Engineer: This site on the regulatory protein Spx from Pseudomonadota mixes greasy side chains with exposed backbone and an acidic chain end. A binder has to cover the first without stranding the polar groups beside them. Ours is a nanobody.

The target sequence is: MITVFGIRNCETMKKAFAWLDANAVAYEFSDYRQPGLAAAHLPDWNRSAGWQALLNTRGLTWRRLAVDERVAVDETKALQLMAAHPTLIRRPLLAVGSCLLVGFSPESYARLLD

The starting nanobody is: ELQLVESGGGLVQAGGSLTVSCAASGRDFSRLAFAWSRQAPGKERELVAGIKRRGRTEYADTVKGRFTISRDNAKNTLYLQMNSLKPEDTAMYYCAAGYVLSLDNLSDYKYWGQGTQVTVSG

Computed backbone of the complex, before any changes:
Amino acid sequence: MITVFGIRNCETMKKAFAWLDANAVAYEFSDYRQPGLAAAHLPDWNRSAGWQALLNTRGLTWRRLAVDERVAVDETKALQLMAAHPTLIRRPLLAVGSCLLVGFSPESYARLLD
Amino acid sequence: ELQLVESGGGLVQAGGSLTVSCAASGRDFSRLAFAWSRQAPGKERELVAGIKRRGRTEYADTVKGRFTISRDNAKNTLYLQMNSLKPEDTAMYYCAAGYVLSLDNLSDYKYWGQGTQVTVSG
Repeated sequence: MITVFGIRNCETMKKAFAWLDANAVAYEFSDYRQPGLAAAHLPDWNRSAGWQALLNTRGLTWRRLAVDERVAVDETKALQLMAAHPTLIRRPLLAVGSCLLVGFSPESYARLLD
Repeated sequence: ELQLVESGGGLVQAGGSLTVSCAASGRDFSRLAFAWSRQAPGKERELVAGIKRRGRTEYADTVKGRFTISRDNAKNTLYLQMNSLKPEDTAMYYCAAGYVLSLDNLSDYKYWGQGTQVTVSG
């Protein structure tokens, strides 16, 4: 089963859904803002992709963090931040078997078909 | 839900050939990747061959050049043509299906058949 995690109303999510639909790839969607969902999945996502690939430091949520929260970020701190603030997690996340694709590109998603 | 049923197993003399088939019931056959795996008594299940949606294949080194995986999307059927069979090929052969990035990670396949026995004597 393929699961796409993220926030449905985001532009990159819409691009990912359109690509999956156009290529007849079945998937389920899960909103990782649901209470406890991100915390439950982050250990597996970190194992597959690593915390540095998952953490979004380019958005408003990151900028709103206290300065001491944004410095000296390591694995433990990053996972805690993403669990507390799921909008810090890059989107979409596409889970397929033991693999995780982070972000959307037609090139990376084309690997589902080859 | 997808169901997979293998057939075509049996007893074959060494050096012989056999085709095993996997019939799929469901709507997603053409969209899935498939694999054949096998398990001999006392051994772990291993990949034999895999085929992706667009036809890319992968084979275990032990069967390269002797076995051919193929799919027929019109008949919802997966095939394994086995030539130059050896006693070491004796195993239960299983069909598997799923959405996968790597063909050789058997834990990534969601749907499994019950298997068909291939026994190579001689």

How do they meet?

Analyst: Every structure here is predicted, and every outcome is computed from those structures rather than measured. Numbering runs sequentially along each chain, with no antibody scheme.

In the nanobody's CDR2 loop, K52, R53, R54 and R56 gather around the target's last residues, R111 to D114, and R53 also reaches target N23 and A24. In CDR3, Y99 lies against target I2, V25 and A26, the nanobody's L101 sits in a mostly hydrophobic patch, and N105 and D108 hydrogen-bond to target S98. From CDR1, R31 rests on target A24.

Engineer: The first candidate changes the nanobody's R to M at position 53 and R to N at position 56. What happens to binding?

Analyst: It is predicted to go down. R53 hydrogen-bonds to the backbone of target N23 and A24, which methionine's side chain cannot do, and R56 forms a salt bridge with target D114, which needs a charge that asparagine lacks. Either loss could matter, but the candidate has no reliable pose to inspect. The starting design stays.

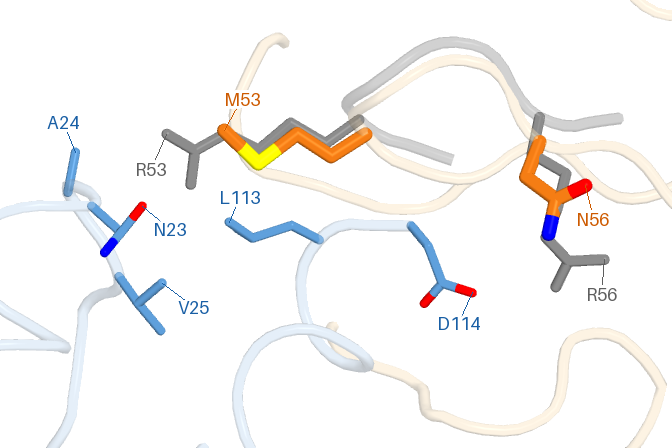
R to M at position 53 and R to N at position 56, with old side chains gray, new ones orange, and target N23, A24, V25, L113 and D114 blue. The close-ups each come from a single predicted structure, whose polar contacts are dashed; the discussion ignores those that don't recur across predictions.

Engineer: Tell me whether F to L at position 34 gains or loses affinity.

Analyst: It gains predicted affinity and becomes the best design so far. Neither residue at this CDR1 position keeps contact with the target. Elsewhere, R53 gains a backbone-to-backbone hydrogen bond with target L113, and R56 gains a bond to the backbone of target D114. The smaller side chain may let CDR2 settle differently.

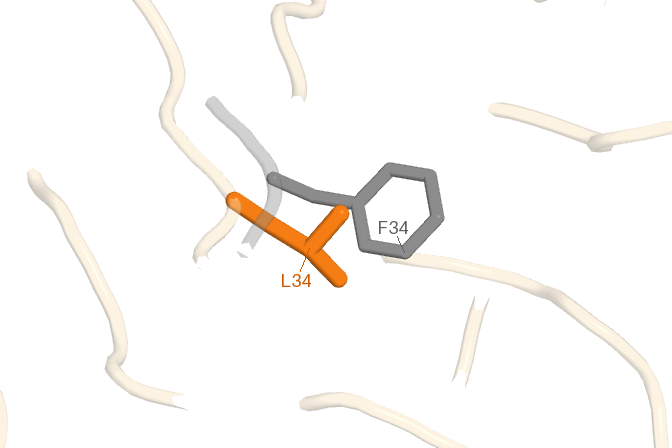
F to L at position 34, with no target residue close enough to show.

Engineer: With L34 carried forward, will R to E at position 31 plus K to R at position 52 let the binder engage more strongly?

Analyst: No, far less strongly in the prediction, and no dependable pose emerges. R31 leans on target A24, while K52 bonds to the backbone of target R111 and lies against D114. Reversing one charge or enlarging the other cation could be responsible, and this pair cannot separate them.

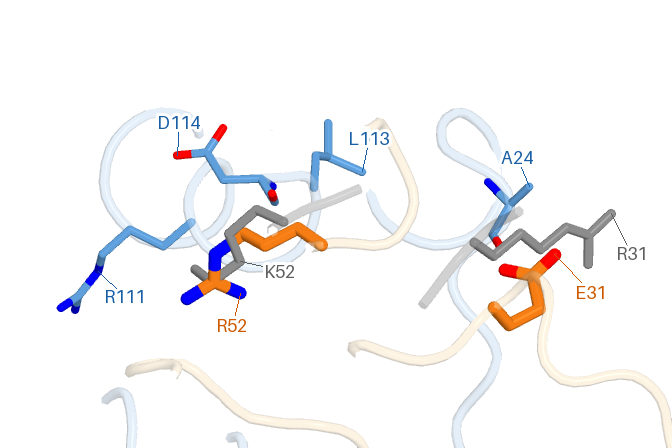
R to E at position 31 and K to R at position 52, near target A24, R111, L113 and D114.

Engineer: What happens to binding with D to L at position 108?

Analyst: It is expected to fall sharply. D108 fits against the target's G97 and S98 loop, hydrogen-bonding to both the backbone and side chain of S98. Leucine's side chain can make neither bond, which plausibly explains why the candidate finds no clear placement.

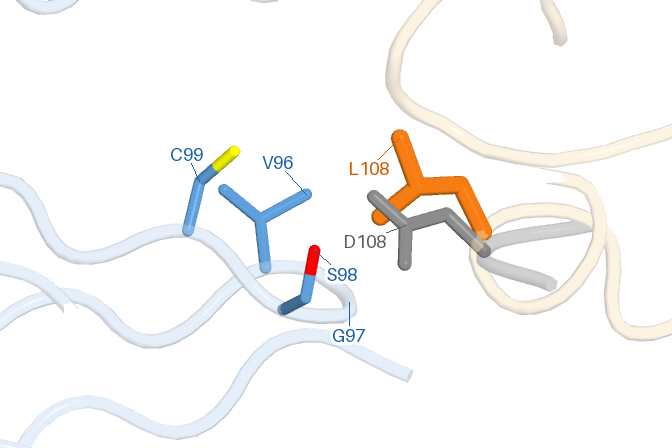
D to L at position 108, laid onto the earlier pose beside target V96, G97, S98 and C99.

Engineer: Does R to L at position 54 gain or lose affinity?

Analyst: Neither; predicted affinity is about the same, so R54 stays. This position bonds to target L113 backbone to backbone, and leucine keeps that bond while resting against L113 and D114. A bond made through the main chain probably cares little which of these side chains is attached.

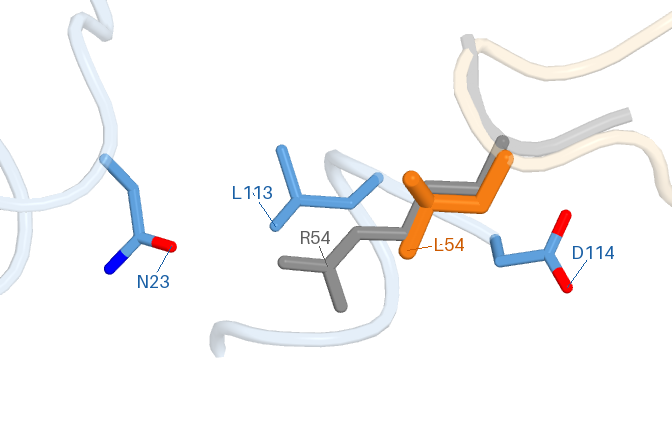
R to L at position 54, beside target N23, L113 and D114.

Engineer: Will K to Y at position 52 make the binder hold more strongly?

Analyst: No, modelled binding is much weaker, with no trustworthy pose. Lysine offers a slender, flexible donor to the backbone of target R111 and a positive charge near D114. A rigid, neutral ring probably suits that space poorly.

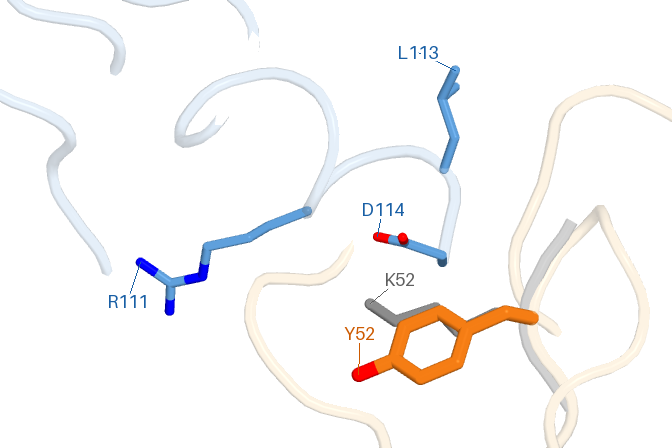
K to Y at position 52, laid onto the earlier pose near target R111, L113 and D114.

Engineer: What happens with V to Y at position 100 together with D to L at position 108?

Analyst: Predicted binding drops steeply, and the placement is uncertain. In CDR3, V100 only grazes target V96 and R111, whereas D108 holds target S98. Leucine at 108 already causes a large loss alone, so this candidate says little about the tyrosine.

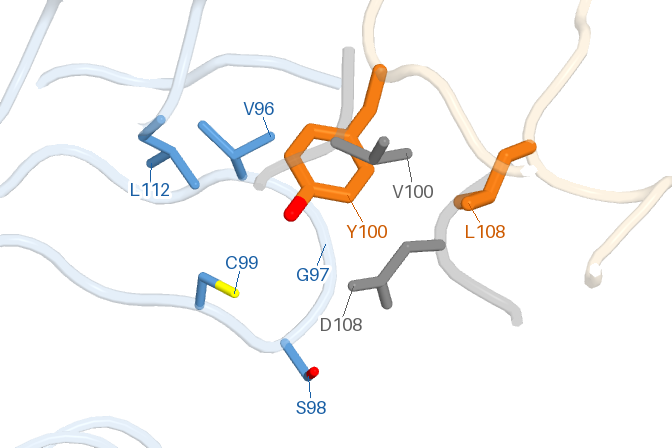
V to Y at position 100 and D to L at position 108, near target V96, G97, S98, C99 and L112.

Engineer: Tell me whether D to G at position 108 gains or loses affinity.

Analyst: It loses a great deal of computed affinity and has no settled pose. Glycine adds no bulk, so crowding cannot readily explain both it and leucine. Both remove the carboxylate that bonds to target S98, making that the likelier cause.

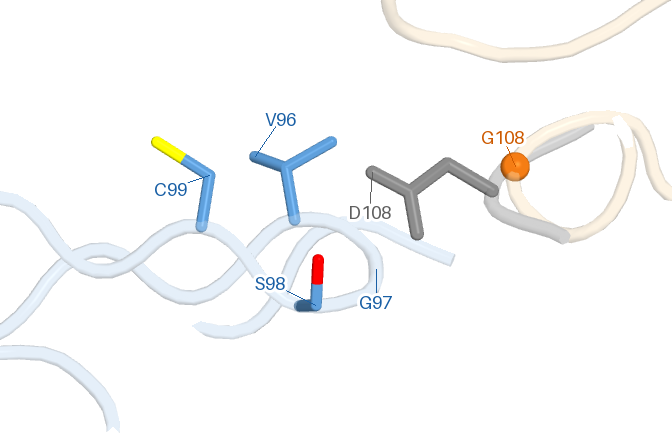
D to G at position 108, beside target V96, G97, S98 and C99.

Engineer: Will Y to L at position 99 strengthen engagement?

Analyst: No, it is predicted to weaken greatly. Y99 covers target I2 and V25 and, in the best design so far, hydrogen-bonds to the backbone of A26. Leucine remains hydrophobic but has neither the broad ring nor the hydroxyl. With no reliable pose, I can only infer that greasiness is not enough.

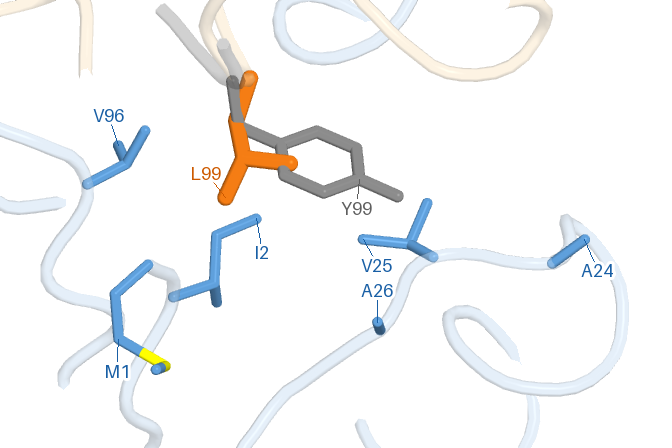
Y to L at position 99, laid onto the earlier pose near target I2, V25 and A26.

Engineer: What happens to binding with L to F at position 101 and N to S at position 105?

Analyst: It goes far down in the prediction, leaving the pose unresolved. The nanobody's L101 nestles among target V96, C99, L101, R111 and L112, while N105 now only brushes target S98. Phenylalanine may be too large for that hollow, though the serine could contribute too.

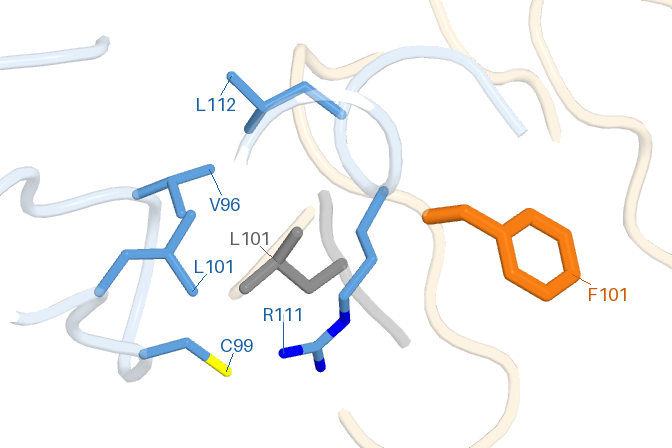
L to F at position 101, laid onto the earlier pose among target V96, C99, L101, R111 and L112.

Engineer: Does R to L at position 54 with K to Y at position 110 gain or lose affinity?

Analyst: It is predicted to lose heavily, with no convincing placement. Leucine at 54 alone is tolerated and keeps the bond to target L113, so suspicion falls on the tyrosine or the combination. K110, in CDR3, has only a glancing contact with target M1, which does not explain so large a loss.

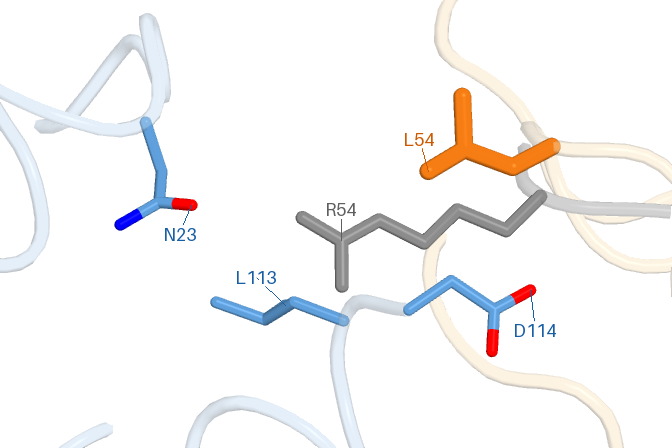
R to L at position 54, near target N23, L113 and D114.

Engineer: Will Y to R at position 99 let the binder engage more strongly?

Analyst: No, expected binding is far weaker, and the pose is again uncertain. Arginine can donate hydrogen bonds, but it would bring charge to the nonpolar target I2 and V25. Taken with leucine, this suggests that the spot favors tyrosine's combination of a ring and a polar tip.

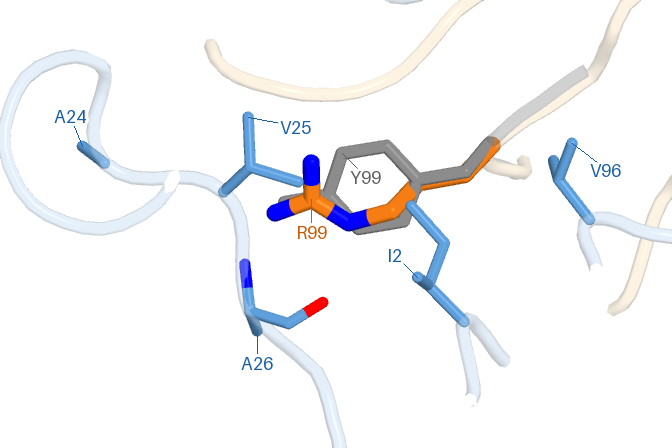
Y to R at position 99, laid onto the earlier pose near target I2, V25 and A26.

Engineer: What happens with V to Y at position 100 alone?

Analyst: Computed binding falls a long way, and no clear pose remains. Valine's faint contacts with target V96 and R111 do not account for that. It sits between the nanobody's Y99 and L101, so a large ring might disturb how those neighbors are presented.

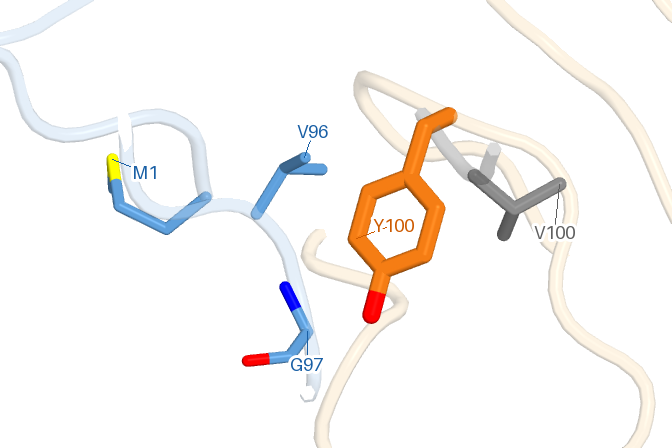
V to Y at position 100, near target M1, V96 and G97.

Engineer: Tell me whether R to T at position 53 gains or loses affinity.

Analyst: It loses predicted affinity. Arginine links the backbones of target N23 and L113, while threonine bonds only to L113, probably because it is too short to span both. R56 also loses its bond to the backbone of target D114, and Y99 its bond to target A26, so the effect seems to spread.

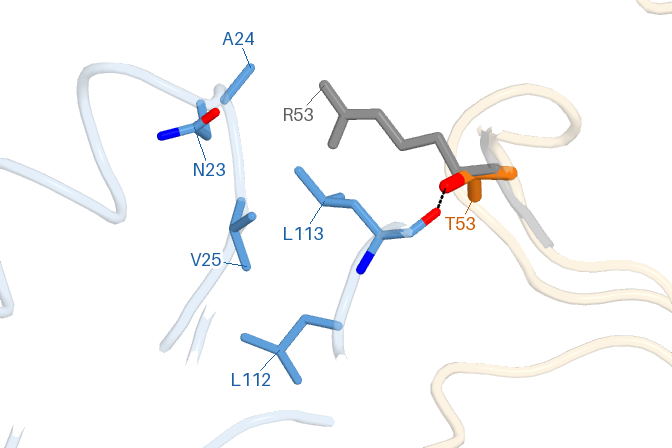
R to T at position 53, near target N23, A24, V25, L112 and L113.

Engineer: Will D to T at position 28 make engagement stronger?

Analyst: Yes, it is predicted to be stronger, and this is now the best design so far. Neither residue at this CDR1 position makes a lasting target contact, so the contacts leave the gain unexplained.

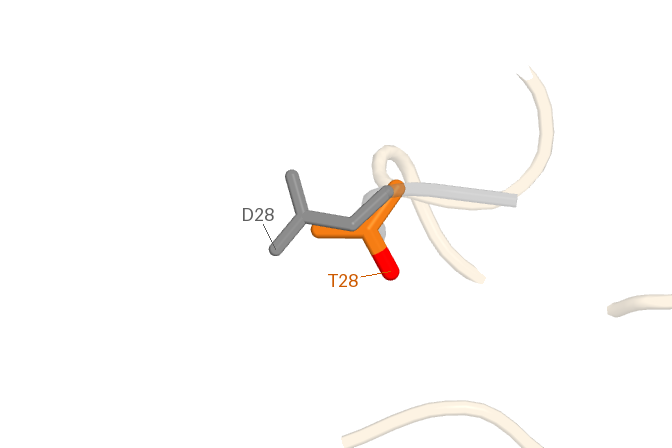
D to T at position 28, with no target residue close enough to show.

Engineer: Keeping T28 and L34, what happens to binding with R to N at position 56?

Analyst: It is modelled to drop sharply, without a dependable pose. R56 lies along target D114 and bonds to its backbone. Asparagine is shorter and neutral, so it probably lacks both the reach and the attraction for that acidic chain end.

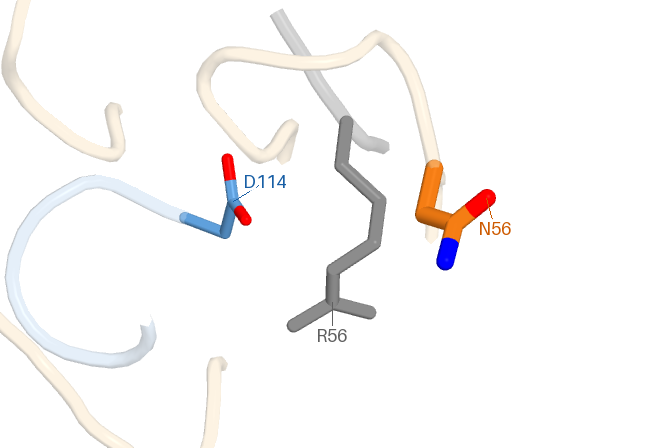
R to N at position 56, beside target D114.

Engineer: Does D to S at position 104 with K to E at position 110 gain or lose affinity?

Analyst: It gains affinity in the prediction, and both substitutions are kept. Position 104 in CDR3 has no persistent target contact either way. Where K110 merely skims target M1, glutamate hydrogen-bonds to its backbone. An acid could suit the target's amino terminus, but neither substitution appears alone, so the credit belongs to the pair.

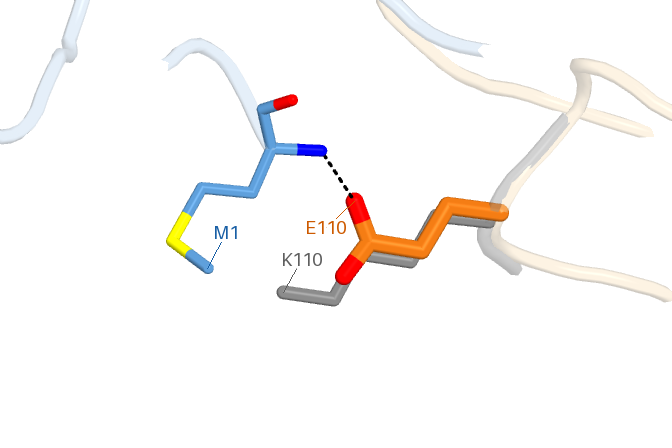
K to E at position 110, beside target M1.

Engineer: Which design ranks best overall?

Analyst: The one carrying T28, L34, S104 and E110. Its predicted binding is far better than the start's, and its interface is modelled with confidence.

Its sequence is: ELQLVESGGGLVQAGGSLTVSCAASGRTFSRLALAWSRQAPGKERELVAGIKRRGRTEYADTVKGRFTISRDNAKNTLYLQMNSLKPEDTAMYYCAAGYVLSLSNLSDYEYWGQGTQVTVSG

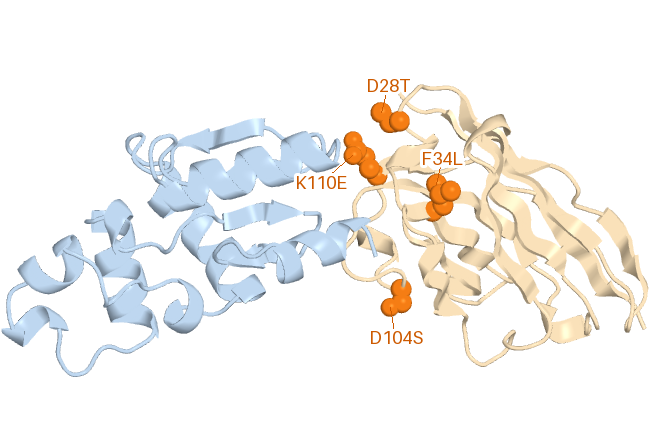
The whole final complex, with the target pale blue, the binder pale orange, and side chains that differ from the start as orange spheres.

Engineer: What does this target want from a binder?

Analyst: The predictions favor long, positively charged donors in CDR2: K52 and R56 around target D114, and R53 bridging target N23 and L113. Position 54 bonds through its backbone and accepts arginine or leucine.

In CDR3, they favor tyrosine at 99 over target I2 and V25, compact valine at 100, and aspartate at 108 against target S98. Leucine at 101 fills the hydrophobic patch and glutamate at 110 reaches target M1, although the evidence for each comes from paired substitutions. Away from direct contact, T28 and L34 are each preferred, and S104 accompanies E110.

They disfavor shortening or neutralizing the side chains at 52, 53 and 56, trading the ring at 99 for leucine or arginine, placing tyrosine at 100, and removing the carboxylate at 108.